User: My target is a bacterial Nudix hydrolase domain-containing protein: MYTYEYPHPAVTADCLVFVRTENGLYLLLIQRKHDPCKNMWAFPGGFMNIDETTEDAARRELEEETGLKVKELHRINVFDAVGRDPRERVITVAYYTIVDGLTEVRGRDDAAAAEWFPIDNLPPLAFDHDTILLEAKGLLCVE

My starting design is a 71-residue minibinder: GREFTESDGVRLKVAAYMILQEIVEESGDDPRVIRAIAEALERAEERARNPYARRAFQQLAQYFRMLLAQQ

Folding the sequences together gives this model.
Amino acid sequence: MYTYEYPHPAVTADCLVFVRTENGLYLLLIQRKHDPCKNMWAFPGGFMNIDETTEDAARRELEEETGLKVKELHRINVFDAVGRDPRERVITVAYYTIVDGLTEVRGRDDAAAAEWFPIDNLPPLAFDHDTILLEAKGLLCVE
Amino acid sequence: GREFTESDGVRLKVAAYMILQEIVEESGDDPRVIRAIAEALERAEERARNPYARRAFQQLAQYFRMLLAQQ
Repeated sequence: MYTYEYPHPAVTADCLVFVRTENGLYLLLIQRKHDPCKNMWAFPGGFMNIDETTEDAARRELEEETGLKVKELHRINVFDAVGRDPRERVITVAYYTIVDGLTEVRGRDDAAAAEWFPIDNLPPLAFDHDTILLEAKGLLCVE
Repeated sequence: GREFTESDGVRLKVAAYMILQEIVEESGDDPRVIRAIAEALERAEERARNPYARRAFQQLAQYFRMLLAQQ
């Protein structure tokens, strides 16, 4: 337990994992196991530990929730809208990566399921993740 | 004056989702209940003047339509 002189937001990290296939771009999503947004689809991610970077947290949470290990992550942006998380004041740092080929994934830990979705036919996303995705798509088009 | 923001739309989506999903679960995932919810959300989407509220209702309706299709 930590005590602070000033109010502190919690920090999370989220990871958008894309794969390019002959049939287009796919995105990895997990199905949330708990409230808020239980059973909705979201990016893999979670709270940062005090002794890691947000990039380390994104990589760790991705592996914990899906079994997928990745080498490099690229920062998209910080998303800090007030109220984006109903539980508490949460700031998220979002990352993306592009992996080779569709890899078998399995929901683990706090994820009920993990699946690849074609980018043109996504389920509705939890929280503000559709806003984050829009920004990531902009970055991918520039590349 | 205070305006309805993107954050308010996210709050609306999450709060409404939690309530509506509880109703579905209490019904035993009754497809008639799921359909009624989806239809009510589609009407709310049509009536919404604020784009963030409209988007919240649109996403919720899509979710319950997808849940119904999985039956």

How does it sit?

Reply: The structures and effects described here come from a prediction model, and real binding may differ. Along binder helix 1, V10, R11, V14 and M18 rest against target loop residues D128, G83, P86 and P36, respectively. Binder E6 hydrogen-bonds to target T131, K13 to the backbone of target L125 and F127, and Y17 to that of target K38. Helix 3 covers target P123, P124 and M40, and its R55 forms a salt bridge with target D130.

User: In helix 3, binder Q62 touches target P124 and hydrogen-bonds to the L122 backbone. Does Q62→M tend to improve or spoil binding?

Reply: It is predicted to spoil it, and the candidate has no reliable pose. Methionine cannot make that hydrogen bond, which may matter in this sequence context.

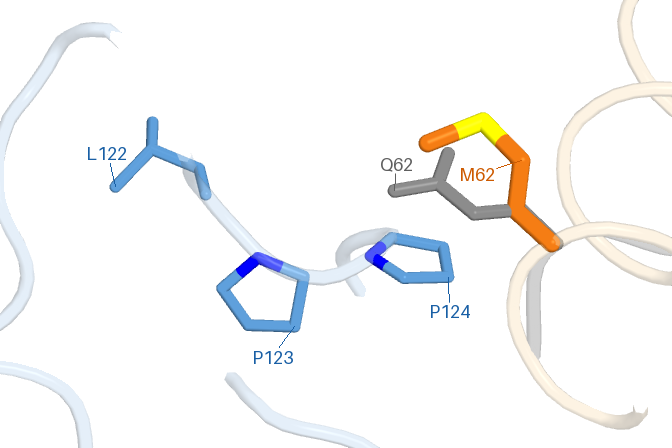
Q62→M overlaid on the earlier pose, with the old side chain gray, the new one orange, and target L122, P123 and P124 blue. Here and below, any dashes link polar atoms that lie close in one sampled model; the description keeps to bonds found in a majority of the models.

User: Binder V10 lies against target D128. Does V10→H cost us any binding?

Reply: No, it gains predicted binding, and this becomes the parent sequence. H10 touches target F127 and D128 and hydrogen-bonds to T131 and the F127 backbone, so a polar ring seems to suit this site. The pose shifts: binder S7 and R11 gain bonds to the target backbone, while Y17 loses its own.

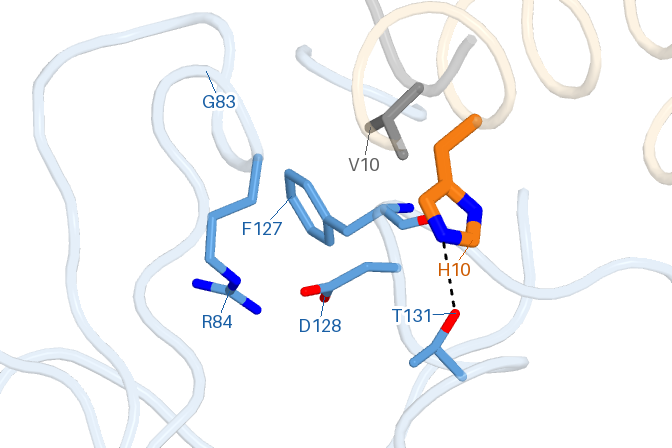
V10→H beside target F127, D128 and T131.

User: Binder S7, in helix 1, hydrogen-bonds to the backbone of target V82 and R84, while H10 holds target F127, D128 and T131. Are S7→D and H10→R together likely to make the binder stickier?

Reply: No, it is predicted to be far less sticky, with no dependable pose. Arginine may be too long, or aspartate poorly suited to backbone carbonyls, but their effects cannot be separated.

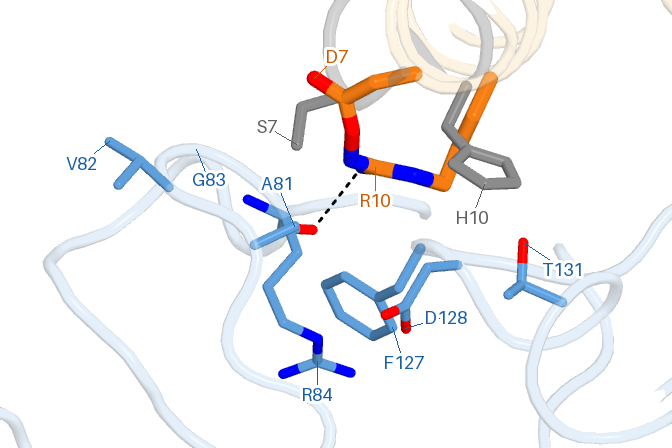
S7→D and H10→R near target V82, R84, F127 and D128.

User: Binder R11 hydrogen-bonds to the target G83 backbone, and M18 only grazes target K38. Should I prioritize R11→S with M18→F?

Reply: No, deprioritize it; predicted binding falls sharply. F18 reaches target C37, K38 and M40, but S11 makes no lasting contact. Releasing the G83 loop may outweigh the added packing.

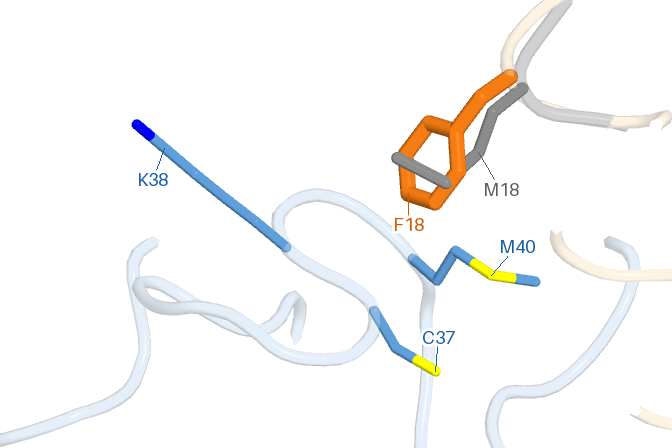
M18→F beside target C37, K38 and M40.

User: Binder A15, in helix 1, has no stable target contact. Tell me what A15→E does to affinity.

Reply: It leaves predicted affinity about unchanged, and the parent sequence stays. E15 does not engage the target either. Binder R11 loses its bond to target G83, suggesting that bond is dispensable.

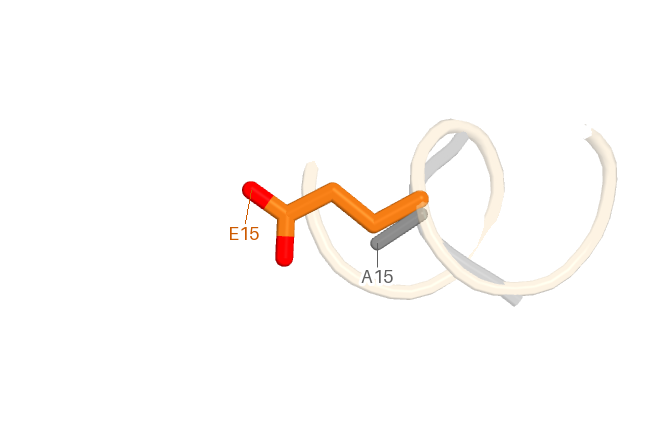
A15→E, with no target residue close enough to draw.

User: Binder V14 nestles against target C37 and M40. Could V14→I cost the binder some grip?

Reply: Yes, the modelled grip loosens. I14 touches the same residues, while binder Q70 loses a hydrogen bond to target N121. The local contacts do not explain the drop, though extra bulk may nudge the binder.

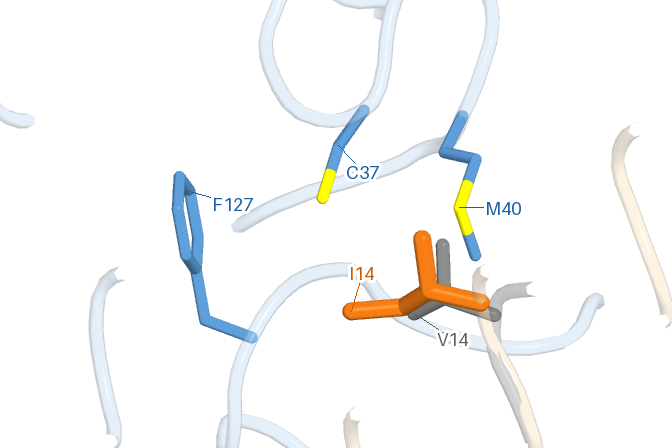
V14→I near target C37, M40 and F127.

User: Binder H10 bonds to target F127 and T131, and Y17 leans on target M40 and P124. Does H10→P with Y17→N tend to improve or spoil binding?

Reply: It is expected to spoil it badly. No trustworthy pose emerges. Proline removes histidine's hydrogen bonds and may distort helix 1, while asparagine offers less packing surface than tyrosine.

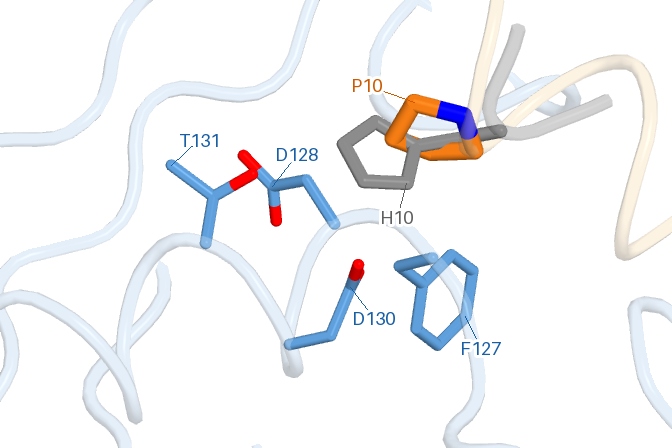
H10→P near target F127, D128, D130 and T131.

User: In helix 3, binder Q59 touches target D130. Does Q59→F cost us anything?

Reply: Yes, some predicted binding is lost. F59 still meets target D130, but a nonpolar ring is probably a poor neighbour for a carboxylate.

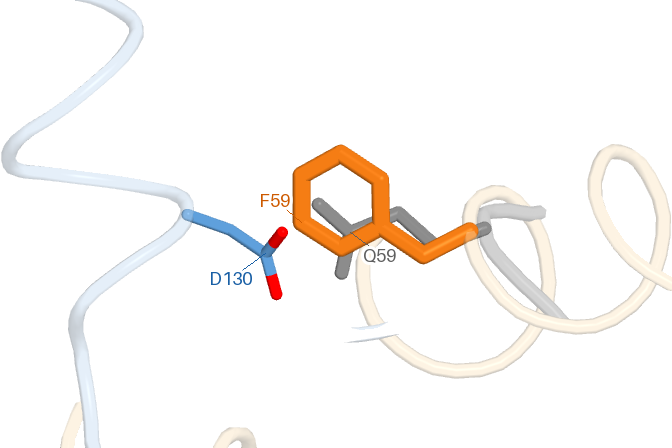
Q59→F beside target D130.

User: Binder S7 touches target G83 and bonds to the backbone on either side. Is S7→I likely to make the binder stickier?

Reply: No, binding is predicted to be about the same, so the mutation is not kept. I7 lies against target A81, G83 and R84, and this packing may offset the lost hydrogen bonds.

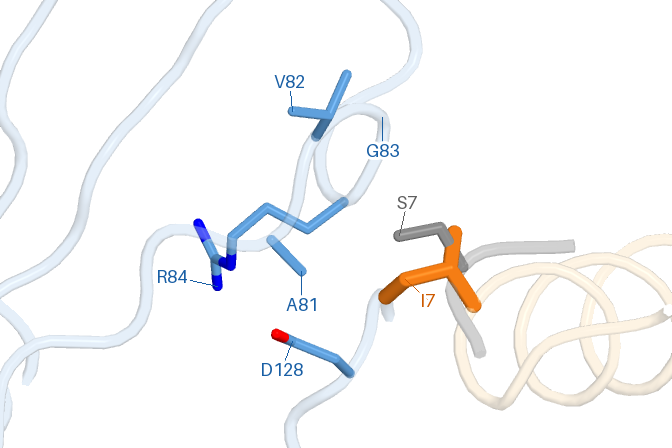
S7→I beside target A81, V82, G83 and R84.

User: Binder H10 bonds to target F127 and T131, and V14 contacts target C37 and M40. Should I prioritize H10→N with V14→I?

Reply: No, computed binding falls steeply. N10 touches target F127 and D128 without histidine's hydrogen bonds, and I14 meets target C37 and F127. The drop exceeds that of V14→I alone, suggesting asparagine adds to the harm.

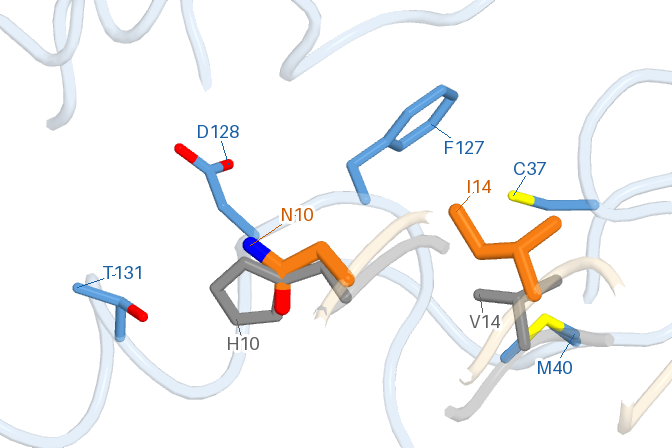
H10→N and V14→I near target C37, F127, D128 and T131.

User: Starting from those same contacts, tell me what H10→M with V14→F does to affinity.

Reply: It greatly lowers predicted affinity, leaving the pose uncertain. Methionine lacks histidine's polar nitrogens and phenylalanine may crowd valine's site; either could be responsible.

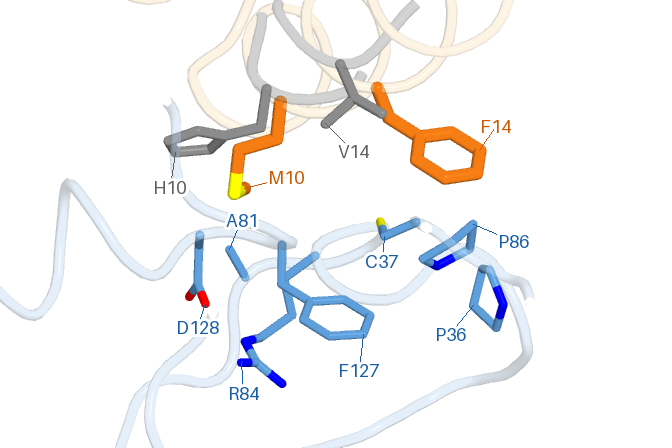
H10→M and V14→F near target C37, P86, F127 and D128.

User: Binder S7 and R11 both bond to the target backbone around G83. Could S7→A with R11→A cost some grip?

Reply: Yes, the predicted grip loosens greatly, and the binder cannot be placed with confidence. Alanines probably offer this loop too little packing to replace the lost bonds.

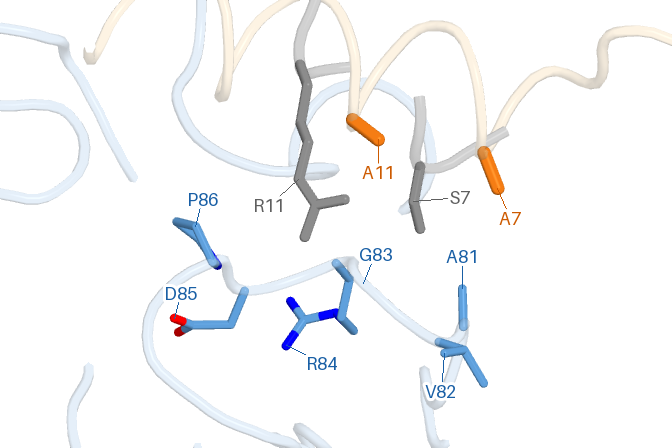
S7→A and R11→A beside the target loop from A81 to P86.

User: Binder R11 holds target G83, and Y17 touches target M40 and P124. Does R11→W with Y17→H tend to improve or spoil binding?

Reply: It is predicted to improve it, and both mutations enter the parent sequence. W11 covers target G83 and P86, while H17 fits against target C37, K38 and M40 and bonds to the K38 backbone. As the pose shifts, binder H10 gains a bond to target D130 and S7 releases its loop. Either mutation could drive the gain.

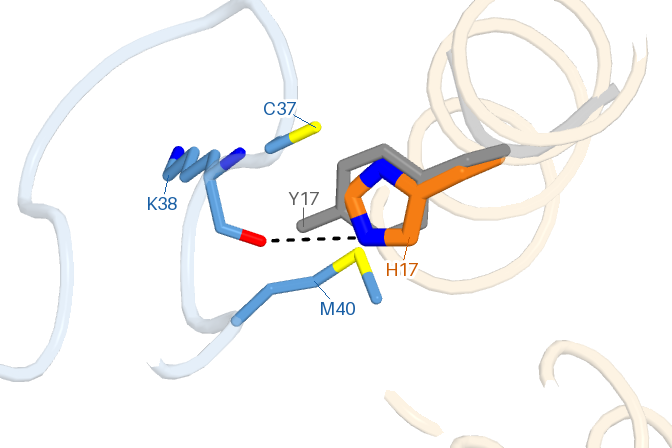
Y17→H beside target C37, K38 and M40, with the old binder overlaid on the new pose.

User: Binder W11 covers target G83 and P86, and Q62 bonds to target L122 and touches P124. Does W11→R with Q62→M cost us any binding?

Reply: No, it gains predicted binding, and both carry forward. R11 touches target G83 and bonds to the V82 backbone, while M62 rests on target P124. Q62→M alone hurts the starting design, so either its nonpolar contact suits the shifted pose or the restored arginine outweighs its cost.

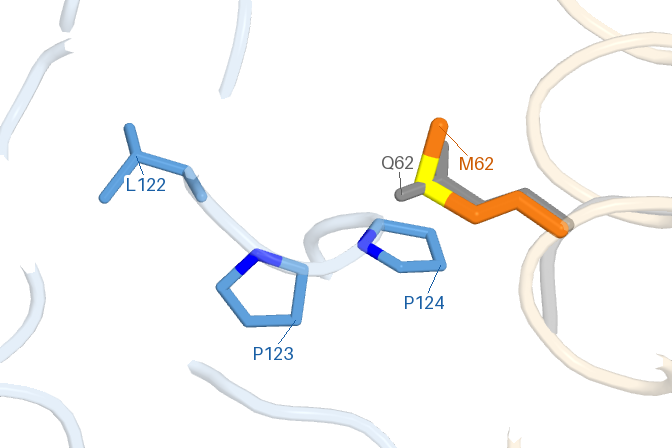
Q62→M beside target L122, P123 and P124.

User: Binder H10 now touches target F127 and D128 and bonds to D130 and T131. Is H10→V likely to make the binder stickier?

Reply: No, it is expected to be less sticky. V10 keeps the packing but not the hydrogen bonds, supporting the idea that those bonds give histidine its advantage.

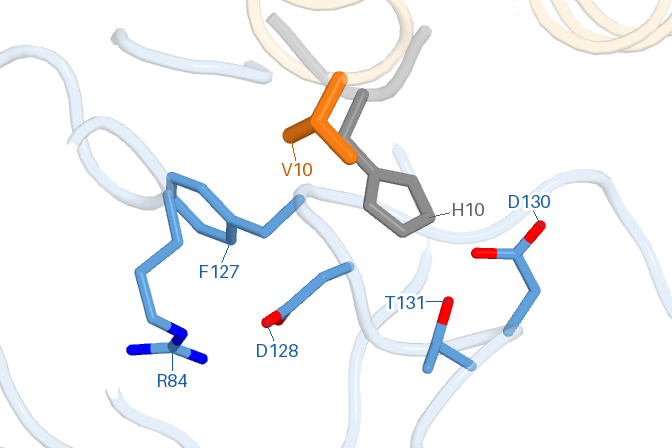
H10→V near target F127, D128, D130 and T131.

User: Binder V14 contacts target C37, P86 and F127, and H17 bonds to the target K38 backbone. Should I prioritize V14→I with H17→L?

Reply: No, deprioritize it; modelled binding falls. I14 loses target C37, and L17 keeps target C37 and M40 but not K38. Binder Q21 picks up the backbone bond, but E25 loses its salt bridge to target K38. Since V14→I alone hurts an earlier parent sequence, leucine's share is unclear.

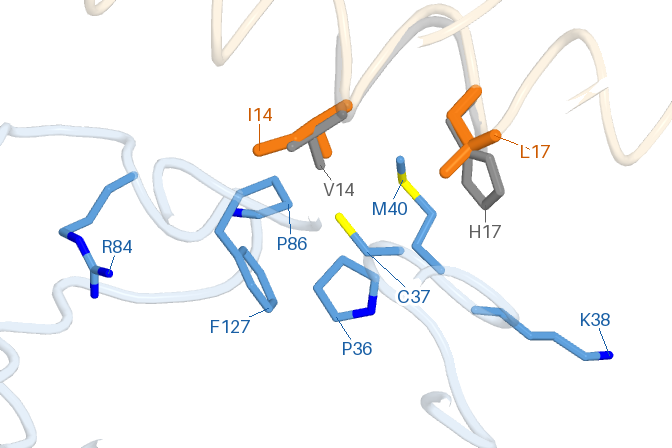
V14→I and H17→L near target C37, K38, M40, P86 and F127.

User: In helix 3, binder M62 and M66 rest on target P124 and P123, respectively. Tell me what M62→H with M66→D does to affinity.

Reply: It leaves computed affinity about level, and neither is kept. H62 spans both prolines, D66 only brushes them, and binder Q59 gains a hydrogen bond to target D130. Gains and losses may cancel.

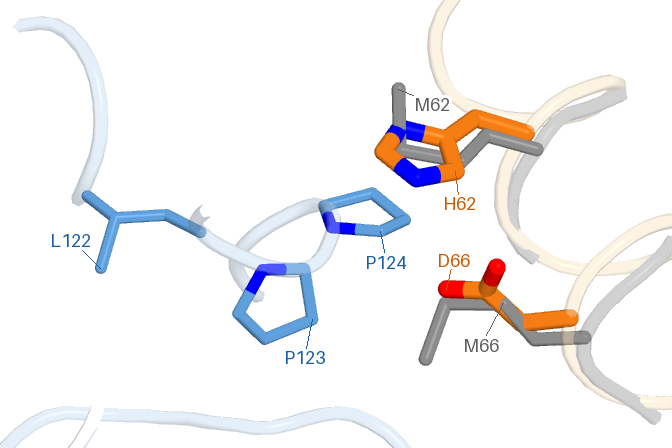
M62→H and M66→D beside target L122, P123 and P124.

User: Which candidate is best overall?

Reply: The one carrying V10→H, Y17→H and Q62→M has a confidently modelled interface and far better predicted binding than the start: GREFTESDGHRLKVAAHMILQEIVEESGDDPRVIRAIAEALERAEERARNPYARRAFQQLAMYFRMLLAQQ

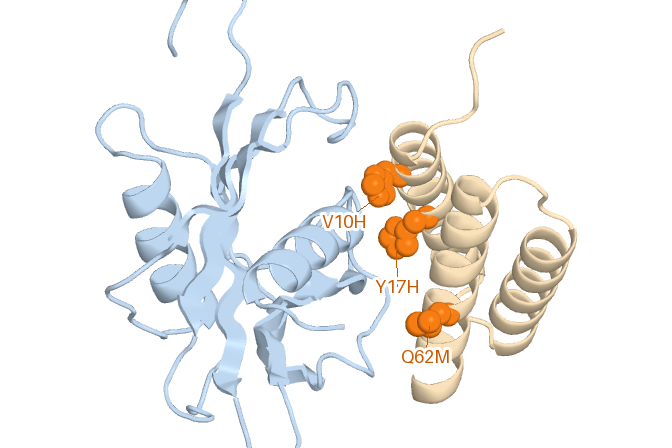
The final complex, with the target pale blue, the binder pale orange, and binder H10, H17 and M62 as orange spheres.

User: What does this target want from a binder?

Reply: The predictions favor an interface carried by helix 1. The clearest preference is histidine at binder position 10, packing against target F127 and D128 while hydrogen-bonding nearby. They also favor compact valine at 14 and a long side chain at 11 that reaches the target G83 loop. Histidine at 17, bonding to the target K38 backbone, and methionine at 62, against target P124, appear in gains only alongside other mutations.

Binder E6, K13, E25 and R55 supply polar contacts whose importance is untested. Positions 7 and 15, and the pair 62 and 66, tolerate some change. The predictions argue against replacing H10, enlarging V14, shortening both 7 and 11, or placing phenylalanine at 59 beside target D130.